User: The target is a bacterial cupin type-2 domain-containing protein, possibly just one domain of it. Where does this 70-residue minibinder sit on it?

Target sequence: MIRCVRLLTGADQQSHVQIGRLDLSPGRNDDLVSAAMASTRVTAEETATGGTLAWHTAPVRQLVVTLAGTLVFTTRDGEEFTLAPGDVLLAEDTAGSGHQWRLVDDDPWRRLYIVLADGAEVPFLAD

Starting binder: QRPRFSEEERERRTREMLDGIESIWRQYYLHHGGDYEKALEAFRRLVRAQDADPDAVFAKLEEVLEERAR

Co-folded model of the target and the binder:
């Protein structure tokens, strides 16, 4: 199972949180595999321990794959969630009030950003 | 329909953006692949959504961008 948190802008122009997972099903080799997700660019970033970022929206619709570090994200209306190593964030709150985050352990936050192609489908299942 | 905020709340939201502006801008710029115009367009949407003072925010952004050009 791959935990995925979906962060999206509601009709109220606030960021909202859906906890869930990526939809994985049997592949050709006994592996569990998702449907393909069209993407355009991948970058890697590292933020030193103690890092934070003030209120912002997702700059683009993207996946954020946490490789190391534990983050707490908050929305303006008070929803909160953590990201830990192996977690995926589906960042879709590209408008509205946005979110902020802080790194909450002694490891740096190491992550990949995967920019999704326009209209890309993401195999997300809400819990 | 955008909510109307008090002068005090607008000032607070402006200060929050100014405090984080360099890091926020860097994220927009990098995640748009260094496309200045796309990043700026997305950043304008952010400023509008925060109901912050755009003149103050963009004046600060210009200052940050000039510093980095040195």
């Amino acid at each position: 199972m791959i935990r995925c948190v979906r962060l999206l802008t509601g009709a109220d122009q606030q960021s909202h949180v859906q906890i869930g997972r990526l939809d994985l099903s049997p592949g050709r080799n006994d592996d569990l595999v998702s449907a393909a997700m069209a993407s355009t660019r991948v970058t890697a970033e590292e933020t030193a321990t103690g890092g934070t970022l003030a209120w912002h929206t997702a700059p683009v619709r993207q996946l954020v794959v946490t490789l190391a570090g534990t983050l707490v994200f908050t929305t303006r209306d008070g929803e909160e969630f953590t990201l830990a190593p192996g977690d995926v964030l589906l960042a879709e709150d590209t408008a509205g009030s946005g979110h902020q985050w802080r790194l909450v352990d002694d490891d740096p936050w190491r992550r990949l950003y995967i920019v999704l192609a326009d209209g890309a489908e993401v195999p997300f299942l809400a819990d | 329909q955008r909510p109307r905020f008090s002068e005090e709340e607008r000032e607070r939201r402006t200060r929050e953006m100014l405090d984080g502006i360099e890091s926020i801008w860097r994220q927009y710029y990098l995640h748009h692949g260094g496309d200045y115009e796309k990043a700026l367009e997305a950043f304008r949407r952010l400023v509008r959504a925060q109901d912050a003072d755009p003149d103050a925010v963009f004046a600060k952004l210009e200052e940050v961008l000039e510093e980095r050009a040195r």

Reply: The site is mostly loops, including target Leu53 to Val60, Arg76, Gly96 and Ser97, with Arg41, Glu45, Gln62 and Tyr113 on strands. The binder meets it with its first two helices. Every structure and outcome here is computed, and none rests on a binding measurement.

User: Each mutant builds on the incumbent, the best binder so far. What comes of histidine in place of Gln27, glycine in place of Asp51 and methionine in place of Phe58?

Reply: Predicted affinity rises, and this mutant becomes the incumbent. On helix 1, His27 gives up glutamine's hydrogen bond to target His56, keeps Pro59 and adds packing against Leu53 and Tyr113, surfaces that plausibly suit a ring. Binder positions 51 and 58 make no lasting target contact, but may still contribute.

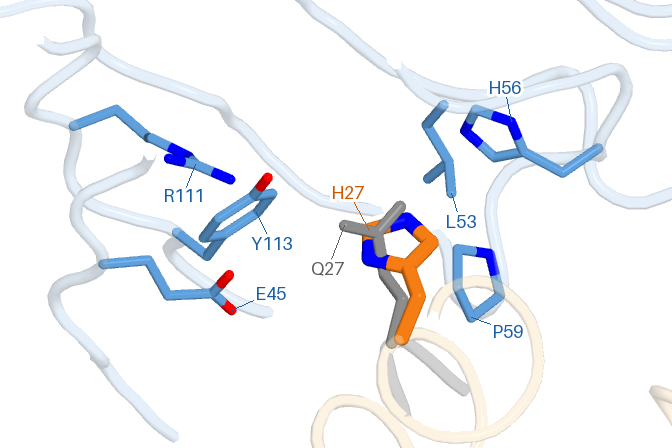
Histidine (orange) in place of Gln27 (gray), with target residues including Leu53, Pro59 and Tyr113 in blue. Each close-up shows one of several predicted models, with close polar atoms joined by dashes; the text follows the consensus of the predictions, so the two can differ.

User: And tyrosine in place of Glu16, histidine in place of Tyr28 and phenylalanine in place of Leu46?

Reply: Predicted binding is greatly reduced, and the mutant cannot be placed reliably. In the incumbent, Glu16 forms a salt bridge with target Arg76, Tyr28 hydrogen-bonds to target Thr57, and Leu46 rests against target His56. Disturbing any of these could be responsible.

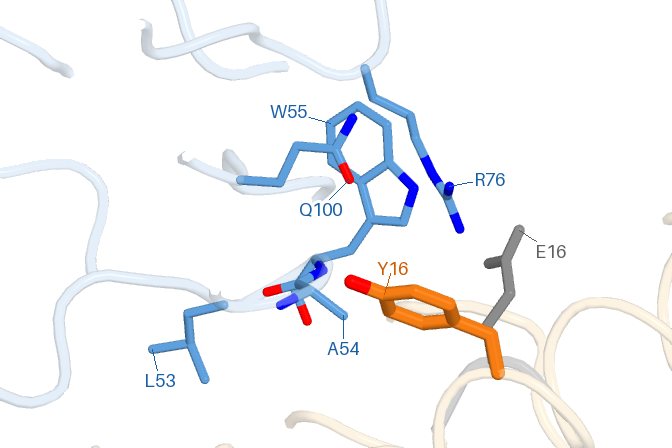
Tyrosine in place of Glu16, overlaid on the earlier pose, with target Trp55 and Arg76.

User: What about lysine in place of Arg13?

Reply: Predicted affinity falls sharply. Either side chain puts a positive charge from helix 1 near the positive target Arg76, so the contacts do not explain the loss.

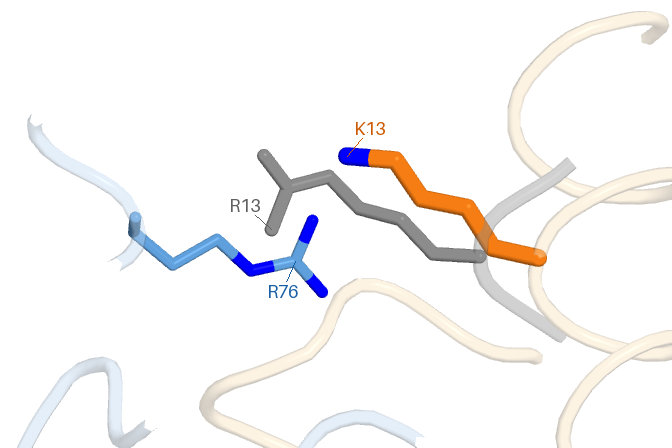
Lysine in place of Arg13, with target Arg76.

User: Glutamate in place of Tyr28, serine in place of Ala49 and glutamate in place of Gln50?

Reply: Together they greatly diminish predicted binding, leaving the pose uncertain. Besides the ring at 28, they alter two helix 2 residues: Ala49, against target Gly96, and Gln50, hydrogen-bonded to target Arg76 and the Gly96 and Ser97 backbone. Glutamate lacks glutamine's hydrogen-bond donor, which may matter there.

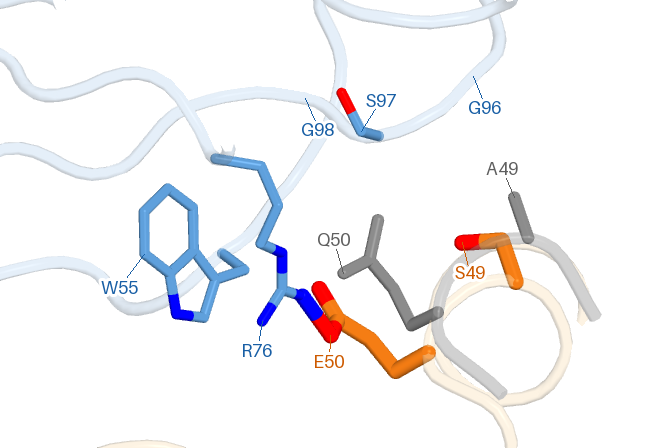
Glutamate in place of Gln50 and serine in place of Ala49, with target Arg76, Gly96 and Ser97.

User: Tryptophan in place of His32, phenylalanine in place of Leu46 and tyrosine in place of Gln50?

Reply: Predicted affinity falls steeply, with no dependable pose. The binder's His32 and Gln50 originally hydrogen-bond to target loop backbone, and Leu46 lies against target His56. Three larger aromatics may crowd these close approaches.

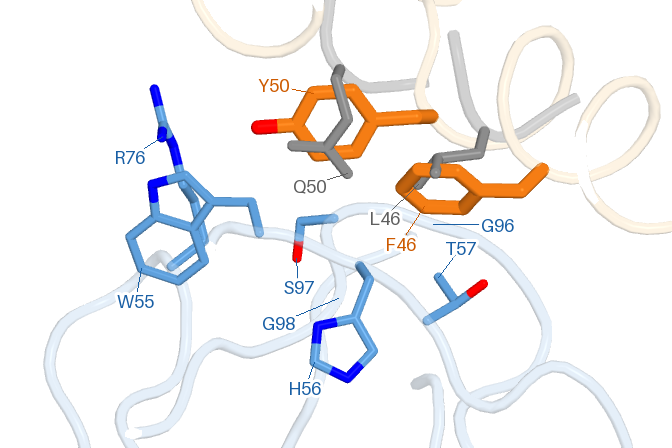
Tyrosine in place of Gln50 and phenylalanine in place of Leu46, with target His56, Arg76 and Ser97.

User: What does isoleucine in place of Ser23 do?

Reply: It strongly diminishes predicted binding, and no trustworthy complex emerges. Ser23, on helix 1, only grazes target Leu53, so its contacts offer little explanation.

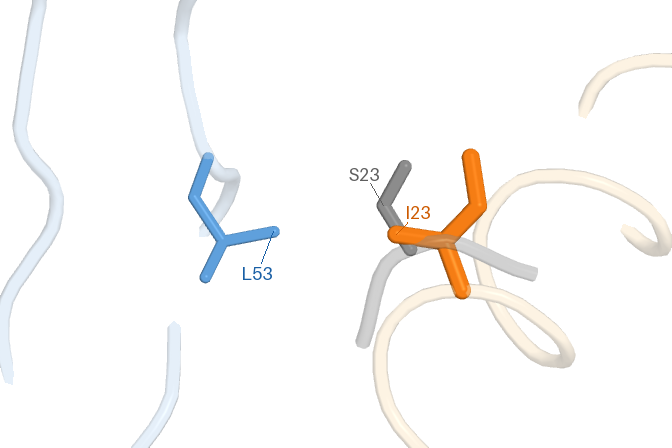
Isoleucine in place of Ser23, with target Leu53.

User: And lysine in place of Ser23?

Reply: Predicted binding is again greatly reduced, with the placement unresolved. Since a hydrophobic and a charged replacement fare alike, their shared extra size may be the problem.

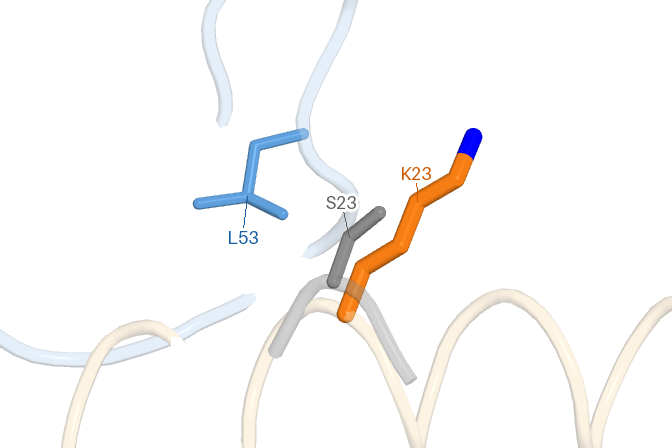
Lysine in place of Ser23, with target Leu53.

User: Tryptophan in place of Tyr28, serine in place of His31 and isoleucine in place of Ala49?

Reply: Predicted binding is essentially unchanged, so the incumbent stays. Trp28 trades hydrogen bonds to target Thr57 for packing along His56 to Pro59. Ser31 loses target Glu45, Gln62 and Tyr113, while Ile49 adds target Ala95. Broader packing may offset the lost polar contacts.

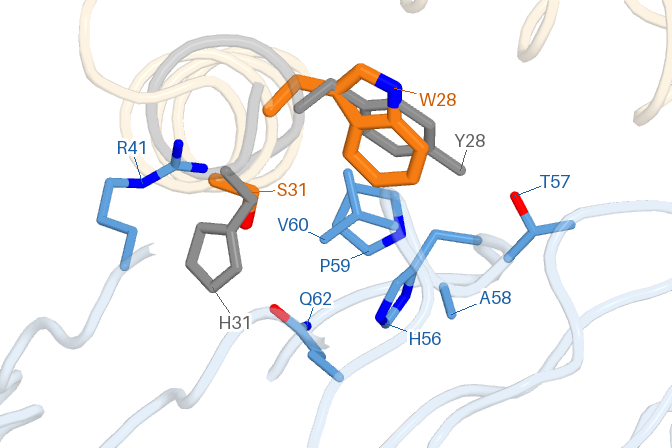
Serine in place of His31 and tryptophan in place of Tyr28, with target Thr57, Pro59 and Gln62.

User: Phenylalanine in place of His27, glutamine in place of His32 and leucine in place of Arg68?

Reply: Predicted affinity falls. Phe27 adds contact with target His56, but Gln32 stops packing against target Pro59 and Val60, retaining only the backbone hydrogen bond. Bonds to target Gln62 and Gly96 also disappear, and Leu68, on helix 3, makes no stable contact. No single cause is isolated.

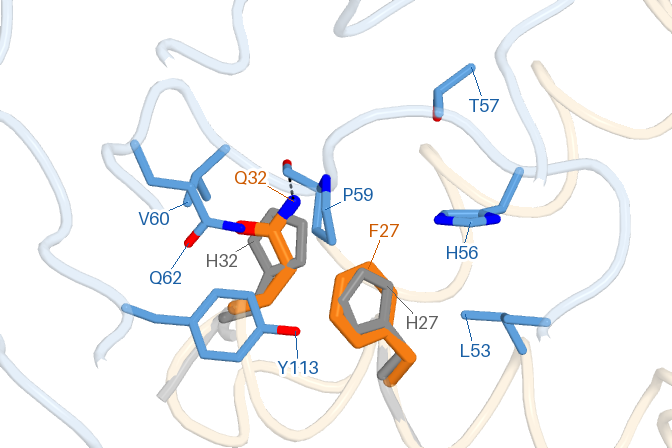
Phenylalanine in place of His27 and glutamine in place of His32, with target His56, Pro59 and Val60.

User: Glycine in place of Ser23 and valine in place of Ile24?

Reply: Predicted binding is improved, and both substitutions carry forward. Val24 settles against target Ala54, which isoleucine only brushes, while Gly23 still skims target Leu53. Smaller residues may seat helix 1 better on this loop, outweighing hydrogen bonds lost elsewhere to target Gln62 and Gly96.

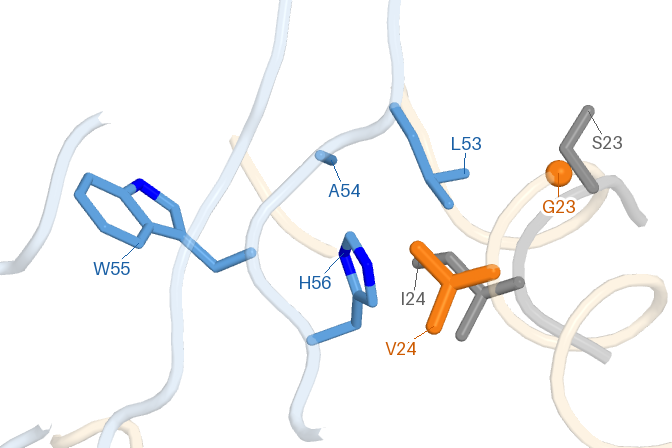
Valine in place of Ile24 and glycine in place of Ser23, with target Leu53 and Ala54.

User: Glutamine in place of Glu16, alanine in place of Tyr28 and valine in place of Ala49?

Reply: Predicted affinity falls a long way, without a reliable pose. Neutral glutamine cannot keep the salt bridge to target Arg76, alanine lacks the hydroxyl for target Thr57, and valine adds bulk at target Gly96. Each could contribute.

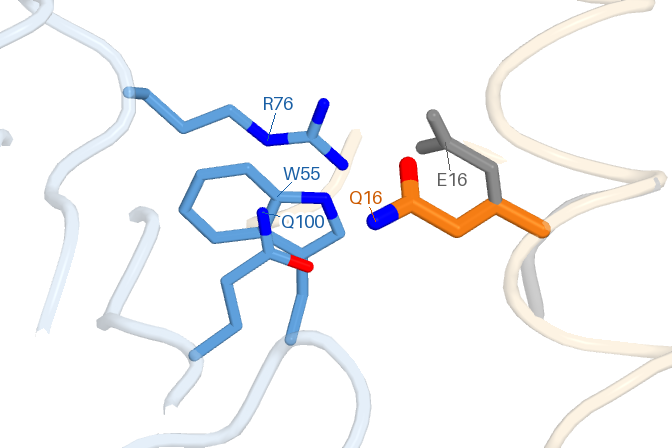
Glutamine in place of Glu16, overlaid on the earlier pose, with target Trp55 and Arg76.

User: Aspartate in place of Arg13, valine in place of Gly20 and asparagine in place of Leu46?

Reply: These markedly diminish predicted binding. Asp13 removes a like charge near target Arg76 but makes no steady contact, and binder Glu16 loses its salt bridge. Asn46 exchanges packing against target His56 for a bond to the Trp55 backbone. Val20 hardly reaches target Ala54, and binder Val24 loses its packing there.

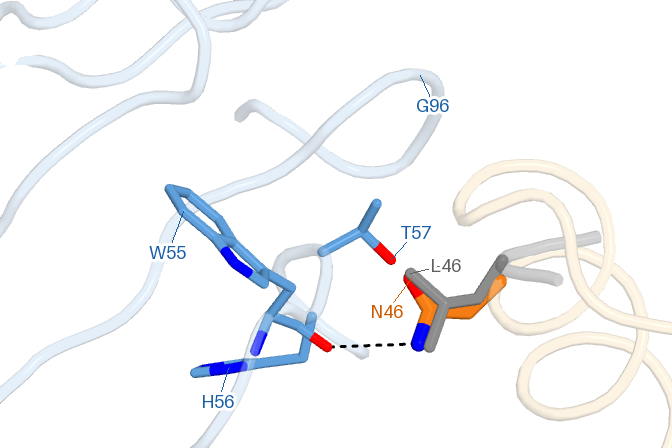
Asparagine in place of Leu46, with target Trp55 and His56.

User: Leucine in place of Tyr28, phenylalanine in place of Leu30 and glutamine in place of Leu46?

Reply: Predicted binding is severely reduced, and the pose is doubtful. Binder Tyr28 and Leu46 both lean on target His56, so replacing both may strip its packing partners. Leu30 only grazes target Arg41.

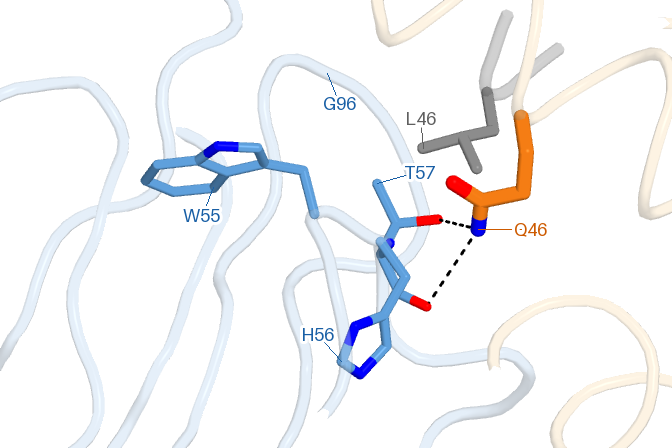
Glutamine in place of Leu46, with target Trp55 and His56.

User: How about phenylalanine in place of Glu16?

Reply: Predicted affinity falls heavily, with no credible placement. Glutamate hydrogen-bonds to target Trp55 and pairs with Arg76, and a phenyl ring can replace neither bond. This single substitution suggests those polar contacts matter.

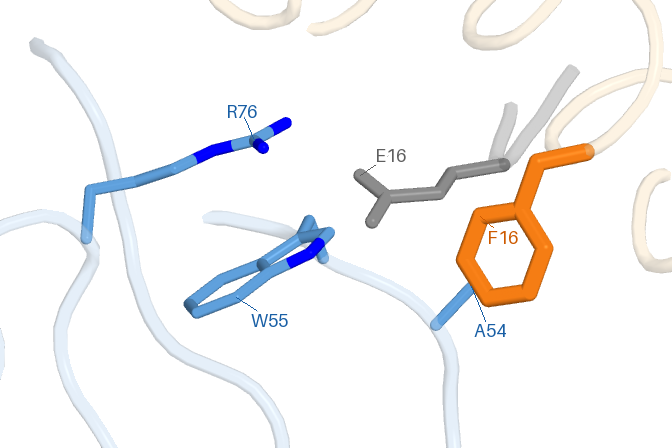
Phenylalanine in place of Glu16, with target Trp55 and Arg76.

User: Arginine in place of Tyr28?

Reply: Predicted binding is greatly reduced. Arg28 keeps both hydrogen bonds to target Thr57 but lies against Pro59 instead of His56. Elsewhere, packing against target Tyr113 and Gly96 is lost, despite some new hydrogen bonds. The aromatic ring seems to supply something that hydrogen bonding alone cannot.

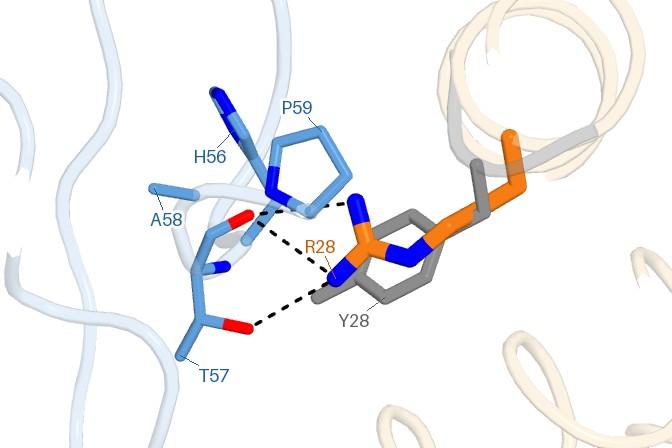
Arginine in place of Tyr28, with target His56, Thr57 and Pro59.

User: Arginine in place of Glu16 and tyrosine in place of Gly33?

Reply: Predicted affinity falls sharply, leaving no convincing complex. Reversing the charge facing target Arg76 probably turns attraction into repulsion, though the bulky loop residue near target Arg41 may also contribute.

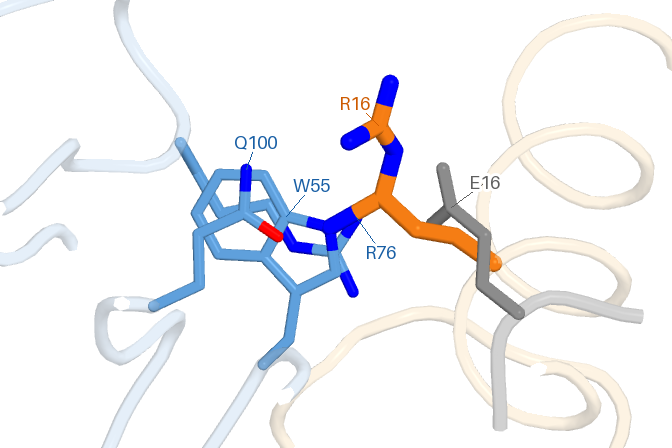
Arginine in place of Glu16, with target Trp55 and Arg76.

User: Methionine in place of Arg13, isoleucine in place of Leu30 and alanine in place of His31?

Reply: The combination diminishes predicted binding. Ala31 keeps its backbone bond to target Arg41 and its Pro59 contact, but loses Glu45 and Tyr113. Met13 scarcely reaches target Arg76, and Ile30 makes only glancing contacts, so little appears to compensate.

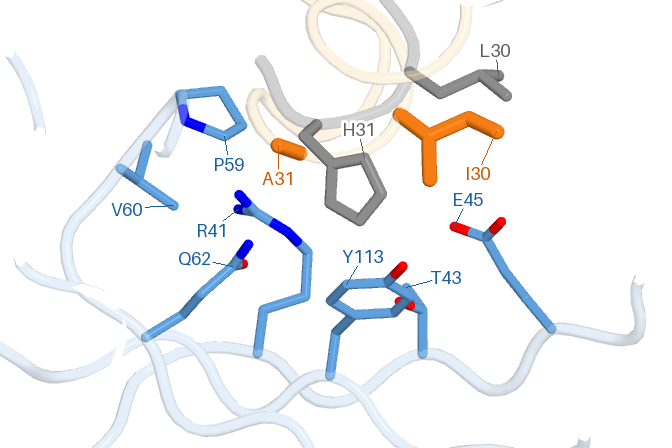
Alanine in place of His31 and isoleucine in place of Leu30, with target Arg41, Glu45 and Tyr113.

User: Leucine in place of His32?

Reply: Predicted affinity rises, making this the incumbent. Near the end of helix 1, Leu32 drops the hydrogen bond to the target Pro59 backbone but still packs against that residue. A hydrocarbon side chain may better suit proline's nonpolar ring, and costs less to remove from water.

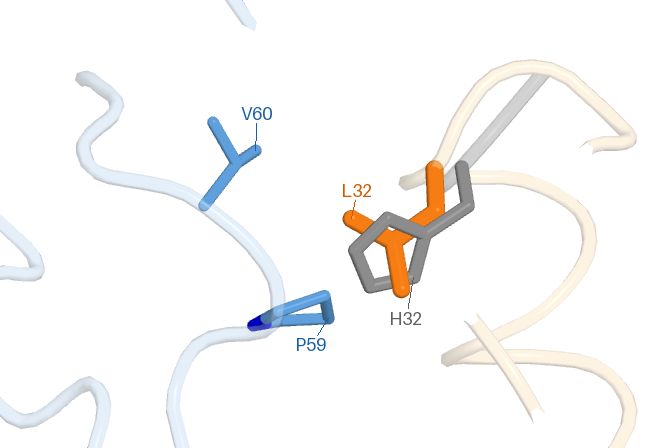
Leucine in place of His32, with target Pro59 and Val60.

User: Glutamine in place of His31, glutamate in place of Gly33 and asparagine in place of Gln50?

Reply: These are predicted to boost binding, and all three are kept. Glu33 forms a salt bridge with target Arg41, which glycine hardly meets. Gln31 hydrogen-bonds to target Gln62 instead of Glu45, retaining Pro59 and Tyr113. The shorter Asn50 keeps its bonds to target Arg76 and Ser97 and adds packing against Ser97. The new charge pair plausibly helps, but its share is unknown.

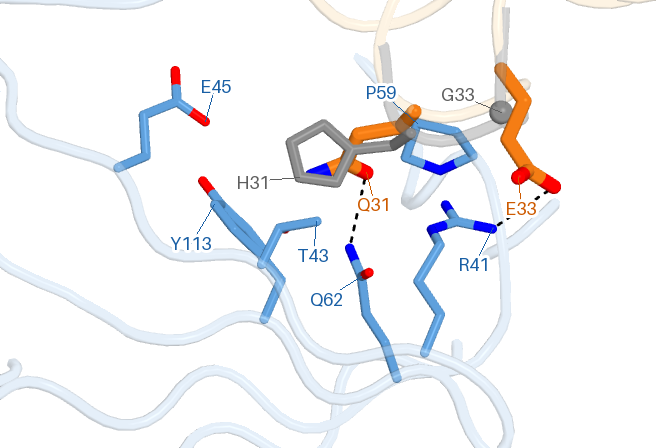
Glutamine in place of His31 and glutamate in place of Gly33, with target Arg41, Gln62 and Tyr113.

User: Which design is best overall?

Reply: That last mutant, with a confidently modelled interface and predicted binding greatly improved over the start. It carries Gly23, Val24, His27, Gln31, Leu32, Glu33, Asn50, Gly51 and Met58.

Final binder: QRPRFSEEERERRTREMLDGIEGVWRHYYLQLEGDYEKALEAFRRLVRANGADPDAVMAKLEEVLEERAR

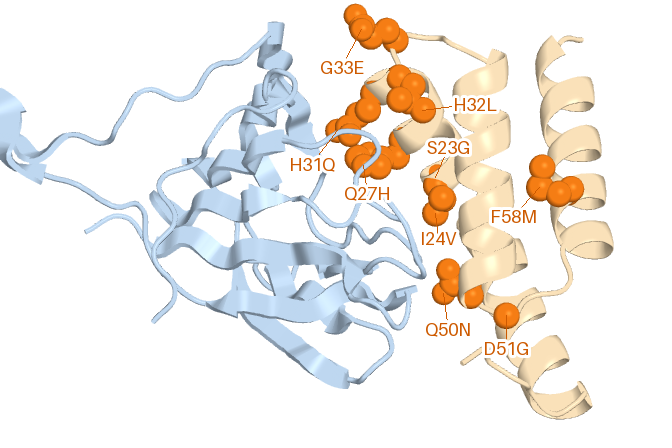
The final complex, target pale blue and binder pale orange, with side chains that differ from the start as orange spheres.

User: What does this target want from a binder?

Reply: The predictions favor a helix laid along the target's Leu53 to Pro59 loop, with a large aromatic at binder position 28, histidine at 27, leucine at 32, a tiny residue at 23 and valine at 24. Position 31 appears to suit a polar side chain long enough to reach target Tyr113 and either Glu45 or Gln62. Acidic residues at binder positions 16 and 33 pair with target Arg76 and Arg41, respectively. On helix 2, the favored residues are leucine at 46, against target Trp55 and His56, and an amide at 50, linking target Arg76 and Ser97.

The predictions argue against removing the acid at 16, enlarging 23, putting a small or charged residue at 28, or replacing binder Arg13, even with lysine. Single substitutions support the preferences at 13, 16, 23, 28 and 32; the others come from combined changes and are less certain.